Mutations in a nanobody directed against an Oryzias galectin

The target was a galectin from Oryzias, with this sequence: MAPSMAIQNMSFRLGQSMAIVGTIKPDAANFSVNIGNNDQNIALHLNPRFDAFGERDTIVCNSQQQGMWQQEVRPGGFCFFRGENFKIIIKLTSTGFVVTLPNGSKICFPNRFNSDKYSFFRFDGDVRIKSFEIY

The starting nanobody, numbered sequentially along its chain, was: DVQLVESGGGLVQPGGSLRLSCAASGDDIIFNIMGWYRQAPGKQRELVATISSRGRAKYADSVKGRFTISRDNAKNTVYLQMNSLRPEDTAVYYCNAYKWTITTPDELYWGQGTLVTVSS

Predicted starting complex, target first:
């Protein structure tokens, strides 16, 4: 998966929300939204898969510590459409990440690093990012 | 003020069909995503189908080939055509609609639910 965009020197803190609006490519296989400390330490890897890694229409969530992927979680609720716009909202709470999906449903992923702040964000794969906001 | 009102539920025999409708009241609103969910007694609410503003649909595996979601943006209405109904399809069916706003994190609206009972 080729990287499409990375953002640094911006803080995402406990209690804040991140809103991401983008466009999914017409032939998309998958994309990911990544929140962490750096390229090798990702607290949330949010990976919608249309047809990739042996999975179809599946959301996979994970974390990465020192370059090593951890235990995958598959929360369900795939609601992305190739060639269409999407909005994802991610809130950092005391118990973890609460992700609002494009149909308004929510999934959760634990904050395995237990940090109250993250400053590295990367968007990979078959997506074009239109806006990014922390508030 | 937006309200979603479902209709079309009822009692039907196995193998039968029903068509659910969900109309949104409110001024000039085009929802980015509309969908149908269901909740059987003692179970968690589950996604049945979603449809984008451009008419692209996704279905739960349990209903693929039997259910069809559609929408009429001019009427702000979403439909669920349910064919080849089975007893395990018995549930309260809820519609929802989601709209993005600049001033709030989301606008998610749920309907009140309509009961579908599939039994002899």
């Amino acid at each position: 998966m080729a990287p499409s965009m990375a953002i640094q020197n911006m803080s995402f803190r406990l209690g804040q929300s991140m809103a991401i609006v983008g466009t999914i490519k017409p032939d998309a296989a998958n994309f990911s939204v990544n929140i962490g400390n750096n390229d090798q330490n990702i607290a949330l890897h949010l990976n919608p898969r249309f047809d990739a890694f042996g999975e179809r229409d599946t959301i996979v969530c994970n974390s990465q510590q020192q370059g090593m992927w951890q235990q995958e979680v598959r929360p369900g609720g795939f609601c992305f459409f190739r060639g269409e716009n999407f909005k994802i909202i991610i809130k950092l709470t005391s118990t973890g990440f609460v992700v609002t999906l494009p149909n308004g449903s929510k999934i959760c992923f634990p904050n395995r690093f237990n940090s109250d702040k993250y400053s590295f964000f990367r968007f990979d794969g078959d997506v074009r990012i239109k806006s990014f906001e922390i508030y | 003020d937006v309200q979603l009102v479902e209709s079309g539920g009822g009692l039907v025999q196995p193998g039968g069909s029903l068509r659910l409708s969900c109309a949104a009241s409110g001024d000039d609103i085009i929802f980015n995503i509309m969908g149908w969910y269901r909740q059987a007694p003692g179970k968690q609410r589950e996604l049945v189908a979603t449809i984008s503003s451009r008419g692209r649909a996704k279905y739960a595996d349990s209903v693929k080939g039997r259910f069809t979601i559609s929408r009429d943006n001019a009427k702000n209405t979403v439909y669920l055509q349910m064919n080849s109904l089975r007893p395990e399809d018995t549930a309260v069916y809820y519609c929802n609609a989601y709209k993005w706003t600049i001033t709030t994190p989301d606008e998610l609206y749920w309907g009140q639910g309509t009961l579908v009972t599939v039994s002899s």

None of these binders was made or tested, and every structure and binding effect described here is a prediction.

1. The first variant combined Arg54Ala and Arg56Asn in the binder's CDR2 with Leu108Asp in CDR3. Arg54 had lain against the target's Glu84 and hydrogen-bonded to the Gly83 backbone. Arg56 had rested on target Phe81 and bonded to the Arg82 backbone, while Leu108 had covered target Gly104. With these mutations, predicted binding went down sharply, and the starting design was kept. The variant could not be placed reliably on the target. It had given up two long, positively charged side chains and swapped a hydrophobic contact for a carboxylate, so I could not assign the loss to any one change.

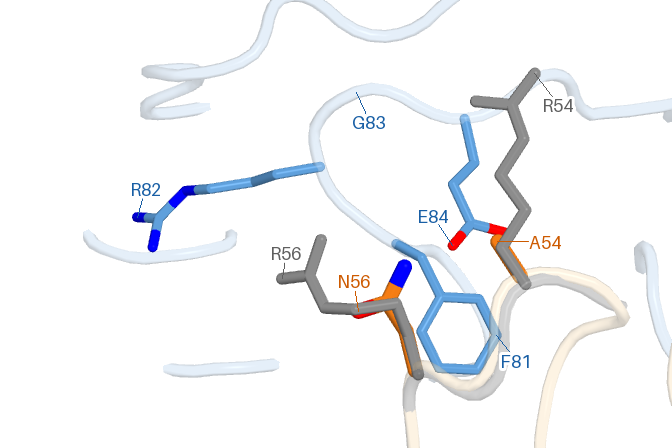
Arg54Ala and Arg56Asn, laid onto the earlier design's pose near target Phe81, Arg82, Gly83 and Glu84, with old side chains in gray, new ones in orange and target residues in blue. Throughout, dashed lines are the polar contacts of just the one model drawn; a bond that most other predictions lack is treated as absent in the text.

2. Ser52Lys changed a small CDR2 residue that had sat against the target's Phe81 and hydrogen-bonded to Glu84. Carrying it, the binder was predicted to form a far weaker interaction than the best design so far, and the mutation was dropped. No dependable pose emerged. A lysine beside a glutamate looks attractive on paper, but serine made its hydrogen bond at short range, and I suspect there was no room for a longer side chain.

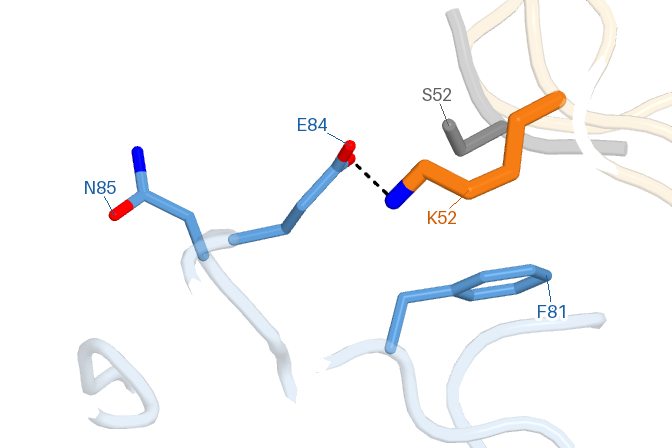
Ser52Lys, shown with target Phe81, Glu84 and Asn85.

3. Leu108Ile altered the CDR3 leucine that had lain over the target's Gly104. As I read the prediction, this was a loss for binding, and the leucine stayed. The modelled complex was too uncertain to yield contacts. A glycine offers little but backbone to rest against, and moving the branch of the side chain closer to the binder's own main chain may have spoiled that fit, even though size and hydrophobicity were preserved.

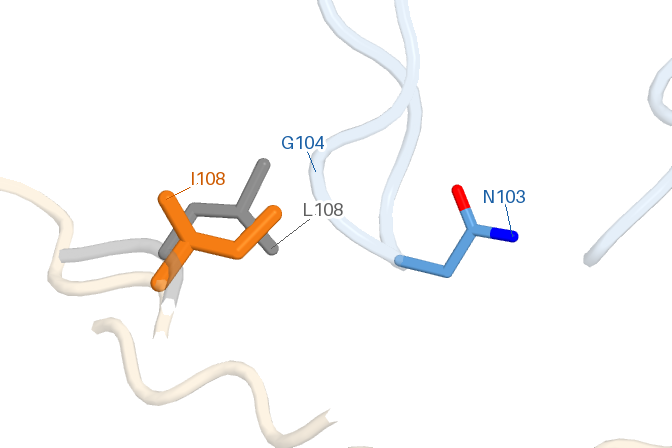
Leu108Ile, shown with target Asn103 and Gly104.

4. Trp100Tyr replaced the CDR3 tryptophan that had spread across the target's Val21, Asn85, Phe86 and Lys87, all of them strand residues. The variant underperformed the best design so far in predicted binding and was set aside. Its position on the target was unresolved. Tyrosine is still aromatic, but its single ring probably could not cover as much of this surface as the indole had.

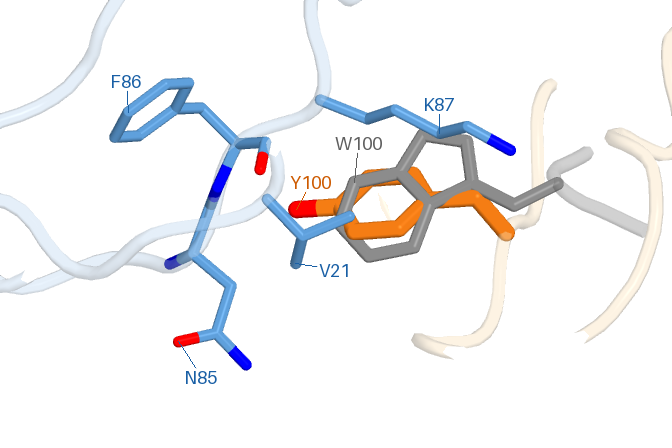
Trp100Tyr, shown with target Val21, Asn85, Phe86 and Lys87.

5. This variant joined Arg54Trp in CDR2 to Tyr98Phe and Pro105Asp in CDR3. Arg54 had engaged the target's Gly83 and Glu84, Tyr98 had lain along target Pro102, Asn103 and Gly104, and Pro105 had made no lasting contact. Computed binding fell steeply, so none of the three was retained. There was no trustworthy pose to inspect. A bulky ring beside the glutamate, the missing tyrosine hydroxyl and a more flexible CDR3 without its proline were all plausible causes.

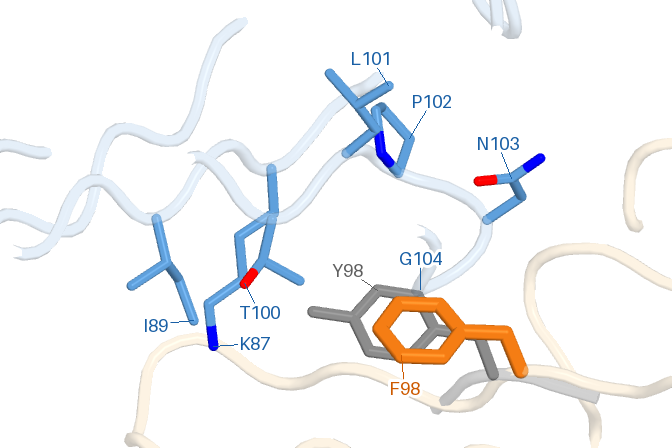
Tyr98Phe, shown with target Lys87, Ile89 and the stretch from Thr100 to Gly104.

6. Tyr98Trp, by itself, enlarged the binder ring that had rested on the target's Pro102, Asn103 and Gly104. The modelled interaction was much weaker than that of the best design so far, and Tyr98 was kept. The binder no longer settled convincingly on the target. My inference was that this short turn accommodated a particular ring shape, and that extra aromatic area was of no use if it did not fit.

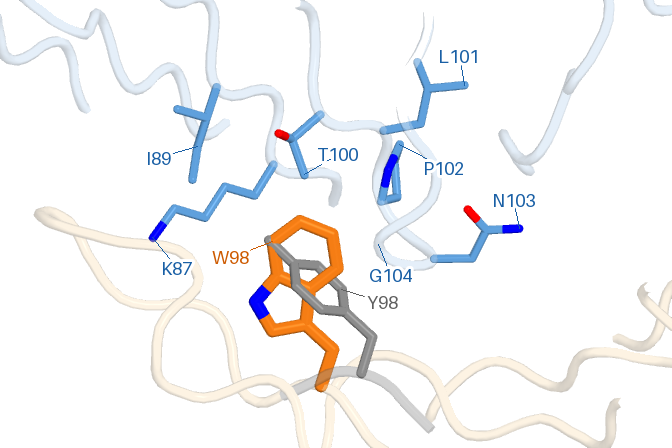
Tyr98Trp, shown with target Lys87, Ile89 and residues Thr100 through Gly104.

7. Ile51Val and Arg56Phe in CDR2 came together with Tyr98Phe. Ile51 had had no consistent contact with the target, Arg56 had touched target Phe81 and the Arg82 backbone, and Tyr98 had covered target Pro102 to Gly104. To my eye the prediction showed a heavy loss for binding, and the variant was discarded. Its docking was uncertain. Tyr98Phe had now appeared in two poor variants, which cast suspicion on removing the hydroxyl, but other mutations had accompanied it both times.

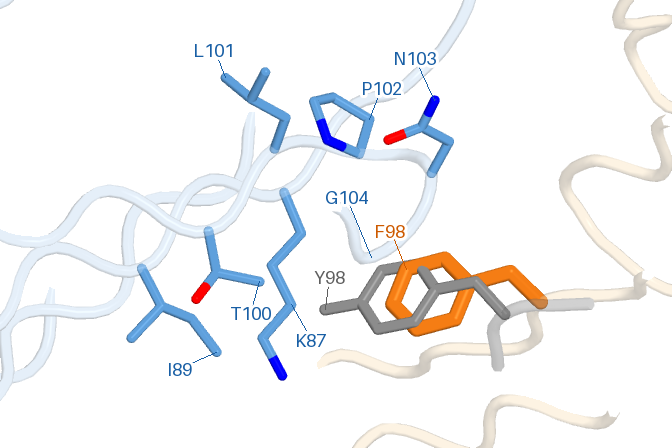
Tyr98Phe, with target Lys87, Ile89, Thr100, Leu101, Pro102, Asn103 and Gly104 drawn.

8. Tyr98Leu put an aliphatic side chain where the binder's tyrosine had met the target's Pro102, Asn103 and Gly104. In the prediction it performed far below the best design so far, which was still the starting sequence. Again no reliable complex was obtained. Since both a larger aromatic and a smaller hydrophobe had fared badly, the site seemed to need tyrosine's flat shape and size, and perhaps its polar tip.

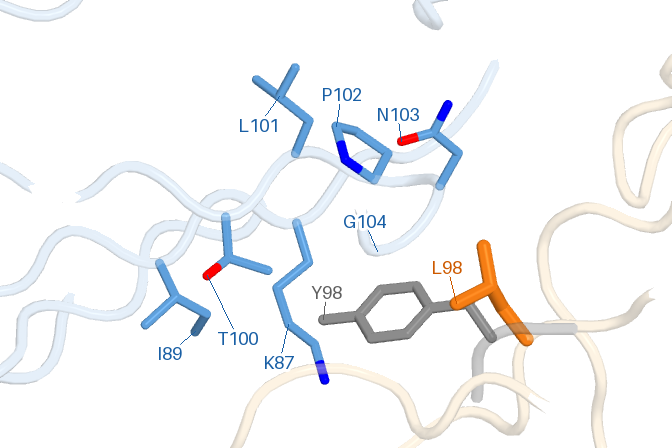
Tyr98Leu, shown with target Lys87, Ile89 and the Thr100 to Gly104 segment.

9. Thr101Asp changed a CDR3 residue whose backbone had hydrogen-bonded to the target's Lys87. Predicted binding stayed about where it was, and the threonine was retained. Asp101 only grazed Lys87, without the earlier hydrogen bond and without a salt bridge. Placing an acid near a lysine had thus not been enough to pair them, and the contacts did not explain why losing the hydrogen bond cost so little.

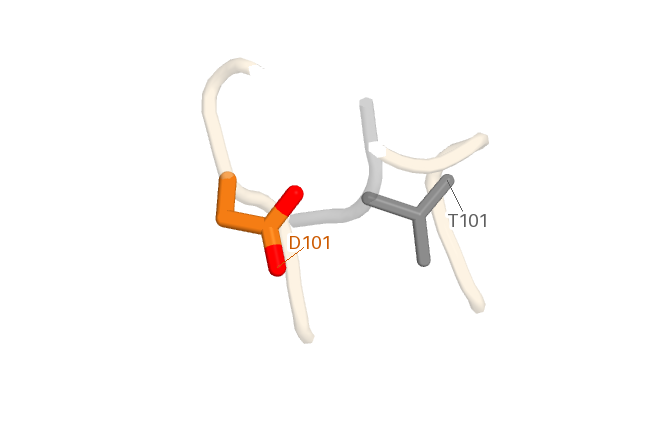
Thr101Asp, with the old binder laid onto the new pose and no target residue close enough to be drawn.

10. Arg54Asn shortened and neutralized the CDR2 side chain that had lain against the target's Glu84 and bonded to the Gly83 backbone. Carrying it, the binder formed a predicted interaction that roughly matched that of the best design so far, so Arg54 remained. Asn54 stayed against Glu84 and hydrogen-bonded to it in place of Gly83, while the binder's Lys58 gained a hydrogen bond to the target's Phe80 backbone. A positive charge was apparently dispensable at position 54 when a compact polar group took over.

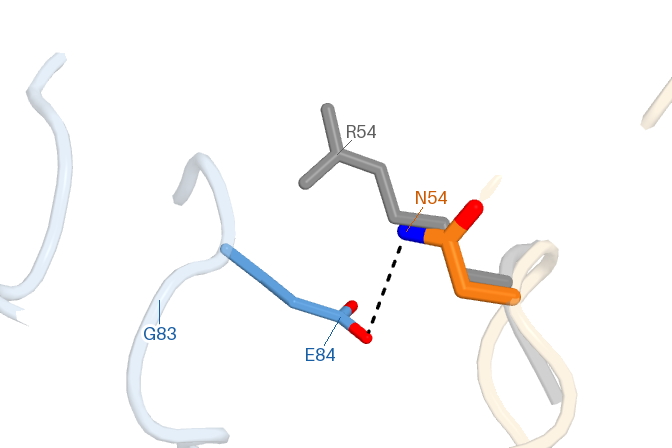
Arg54Asn, shown with target Gly83 and Glu84.

11. Ser52Thr, Arg54Leu and Ala57Lys all fell in CDR2. Ser52 had contacted the target's Phe81 and Glu84, Arg54 had contacted Gly83 and Glu84, and Ala57 had just brushed Phe81. I took the computed result as a large loss for binding, and the set was rejected. No clear binding mode survived. An added methyl at position 52, a side chain unable to hydrogen-bond at 54, or a long charged one at 57 could each have contributed.

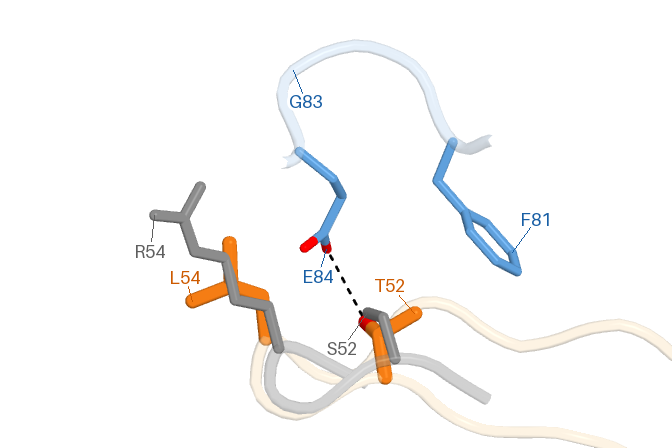
Ser52Thr and Arg54Leu, shown with target Phe81, Gly83 and Glu84.

12. Arg54Tyr brought an aromatic ring to the place where the binder's arginine had met the target's Gly83 and Glu84. It underperformed the best design so far in modelled binding and was not kept. The pose was too doubtful to interpret. Tyrosine can donate a hydrogen bond, as arginine and asparagine can, so the difficulty may have been that its rigid ring could not bring the donor to a suitable partner.

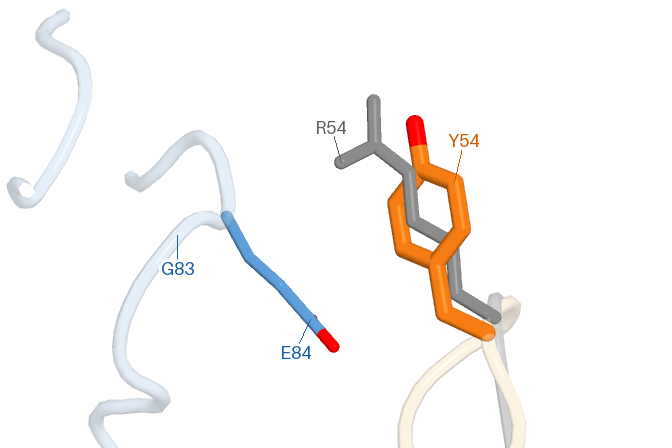
Arg54Tyr, shown with target Gly83 and Glu84.

13. Arg56Asn was now made alone, replacing the CDR2 arginine that had rested on the target's Phe81 and bonded to the Arg82 backbone. Predicted binding went up, and this variant became the best design so far. Asn56 kept the Phe81 contact and hydrogen-bonded to Glu84 instead of Arg82. The short amide probably served both neighbours with less flexibility to lose on binding. The poor result in the first variant therefore seemed to stem from Arg54Ala, Leu108Asp or the combination.

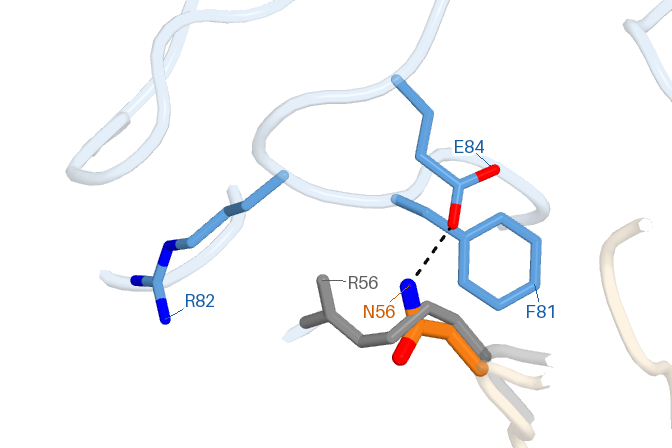
Arg56Asn, shown with target Phe81, Arg82 and Glu84.

14. On the Asn56 background, Asp28Asn removed a negative charge from a CDR1 position that had made no persistent contact with the target. The computed interaction was about as strong as that of the best design so far, and the mutation was not carried forward. Asn28 also stayed clear of the target, which was presumably why the charge mattered little.

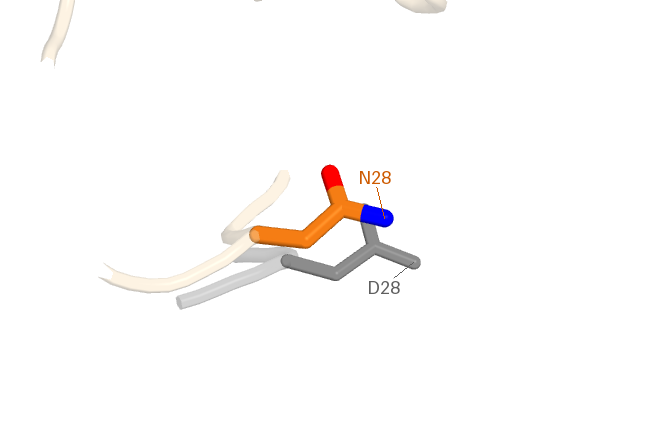
Asp28Asn, with no target residue near enough to be drawn.

15. Thr50Ala trimmed a CDR2 residue that had only lightly touched the target's Phe81 and Asn103. I read this as a predicted gain for binding, and the design with Ala50 and Asn56 took the lead. Ala50 itself merely skimmed target Cys79 and Phe81, and the larger changes lay elsewhere. The binder's Ile33 gained contact with target Cys79 and Pro102, and its Lys58 lay more closely against target Asp57, although Trp100 lost touch with target Val21. The smaller side chain may have let the binder settle nearer these target loops.

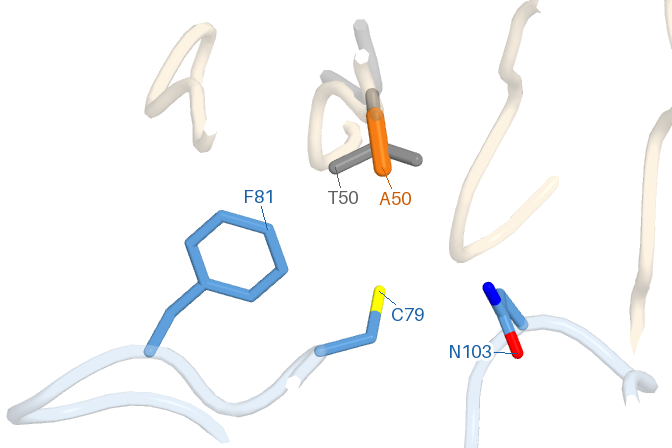
Thr50Ala, shown with target Cys79, Phe81 and Asn103.

16. Ile33Ser in CDR1 was combined with Ala50Thr, a reversion, and Gly55Leu in CDR2. Ile33 had contacted the target's Cys79, Phe81, Pro102 and Asn103, Ala50 had skimmed Cys79 and Phe81, and Gly55 had had no stable contact. The variant outperformed the best design so far in predicted binding, and all three mutations were carried forward. Ser33 touched only Asn103, the restored Thr50 now hydrogen-bonded to Asn103, and Leu55 remained off the target. The binder's Tyr37 and Asn96 lost their hydrogen bonds to Asn103, and Lys58 lost its closer fit against Asp57. Shrinking residue 33 may have made room for Thr50 to reach its partner, but the contacts alone did not account for the gain, and no single mutation could be credited.

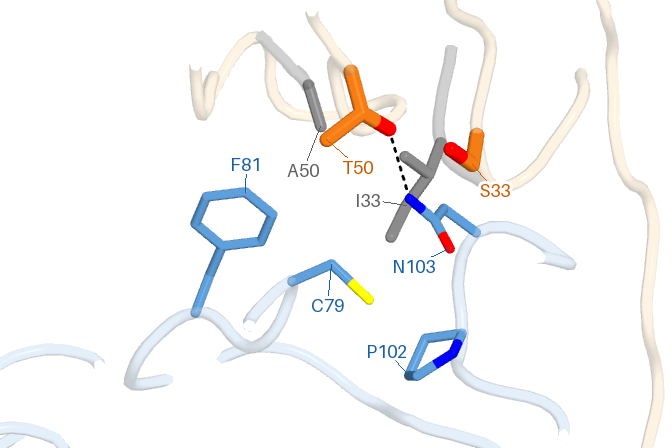
Ile33Ser and Ala50Thr, shown with target Cys79, Phe81, Pro102 and Asn103.

17. Ser52His put a ring in place of the binder serine that still sat against the target's Phe81 and hydrogen-bonded to Glu84. Predicted binding dropped a long way, and the serine was kept. His52 touched both residues but lacked the hydrogen bond. The binder's Arg54 gained a salt bridge to Glu84, while Trp100, over in CDR3, lost a hydrogen bond to the target's Pro102 backbone. Together with the lysine result, this suggested that extra bulk here disturbed the seating of the whole binder, which a new salt bridge could not repay.

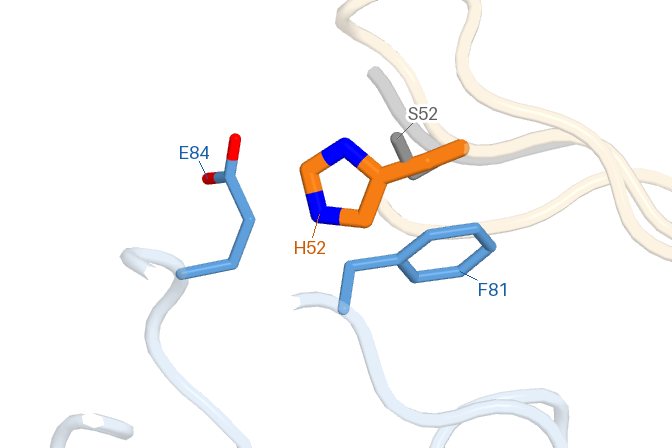
Ser52His, shown with target Phe81 and Glu84.

The best design overall was variant 16, which differed from the start by Ile33Ser, Gly55Leu and Arg56Asn. It was predicted to bind far better than the starting nanobody, with a confidently modelled interface, and had this sequence: DVQLVESGGGLVQPGGSLRLSCAASGDDIIFNSMGWYRQAPGKQRELVATISSRLNAKYADSVKGRFTISRDNAKNTVYLQMNSLRPEDTAVYYCNAYKWTITTPDELYWGQGTLVTVSS

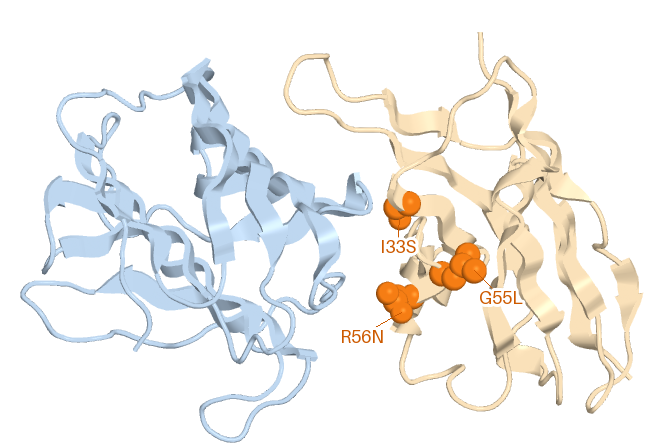
The whole final complex, with the target in pale blue, the binder in pale orange and the side chains that differ from the start as orange spheres.

Around the target's Phe81 and Glu84, the predictions favored small polar side chains in CDR2. Ser52 and Asn56 each lay against the ring and hydrogen-bonded to the carboxylate. Position 54, also beside Glu84, accepted arginine or asparagine. Lys58, which was never varied, formed a salt bridge with target Asp57 and rested on Phe78 and Phe81. At target Asn103, the favored arrangement was Ser33 with a hydrogen-bonding Thr50, reached in the company of Leu55, whereas alanine was preferred at 50 while Ile33 was present.

In CDR3 the predictions favored the original aromatics, with Tyr98 along target Pro102 to Gly104, and Trp100 across Asn85 to Lys87 and bonded to the Pro102 backbone. Leucine was preferred to isoleucine at 108. In the final model the binder's Ile102 also supplied a hydrophobic contact with target Val21, while Asp106 and the Thr101 backbone held target Lys87, although position 101 had tolerated aspartate. The changes the predictions argued against were a larger residue at 52, an aromatic ring at 54, a smaller ring at 100 and replacement of Tyr98.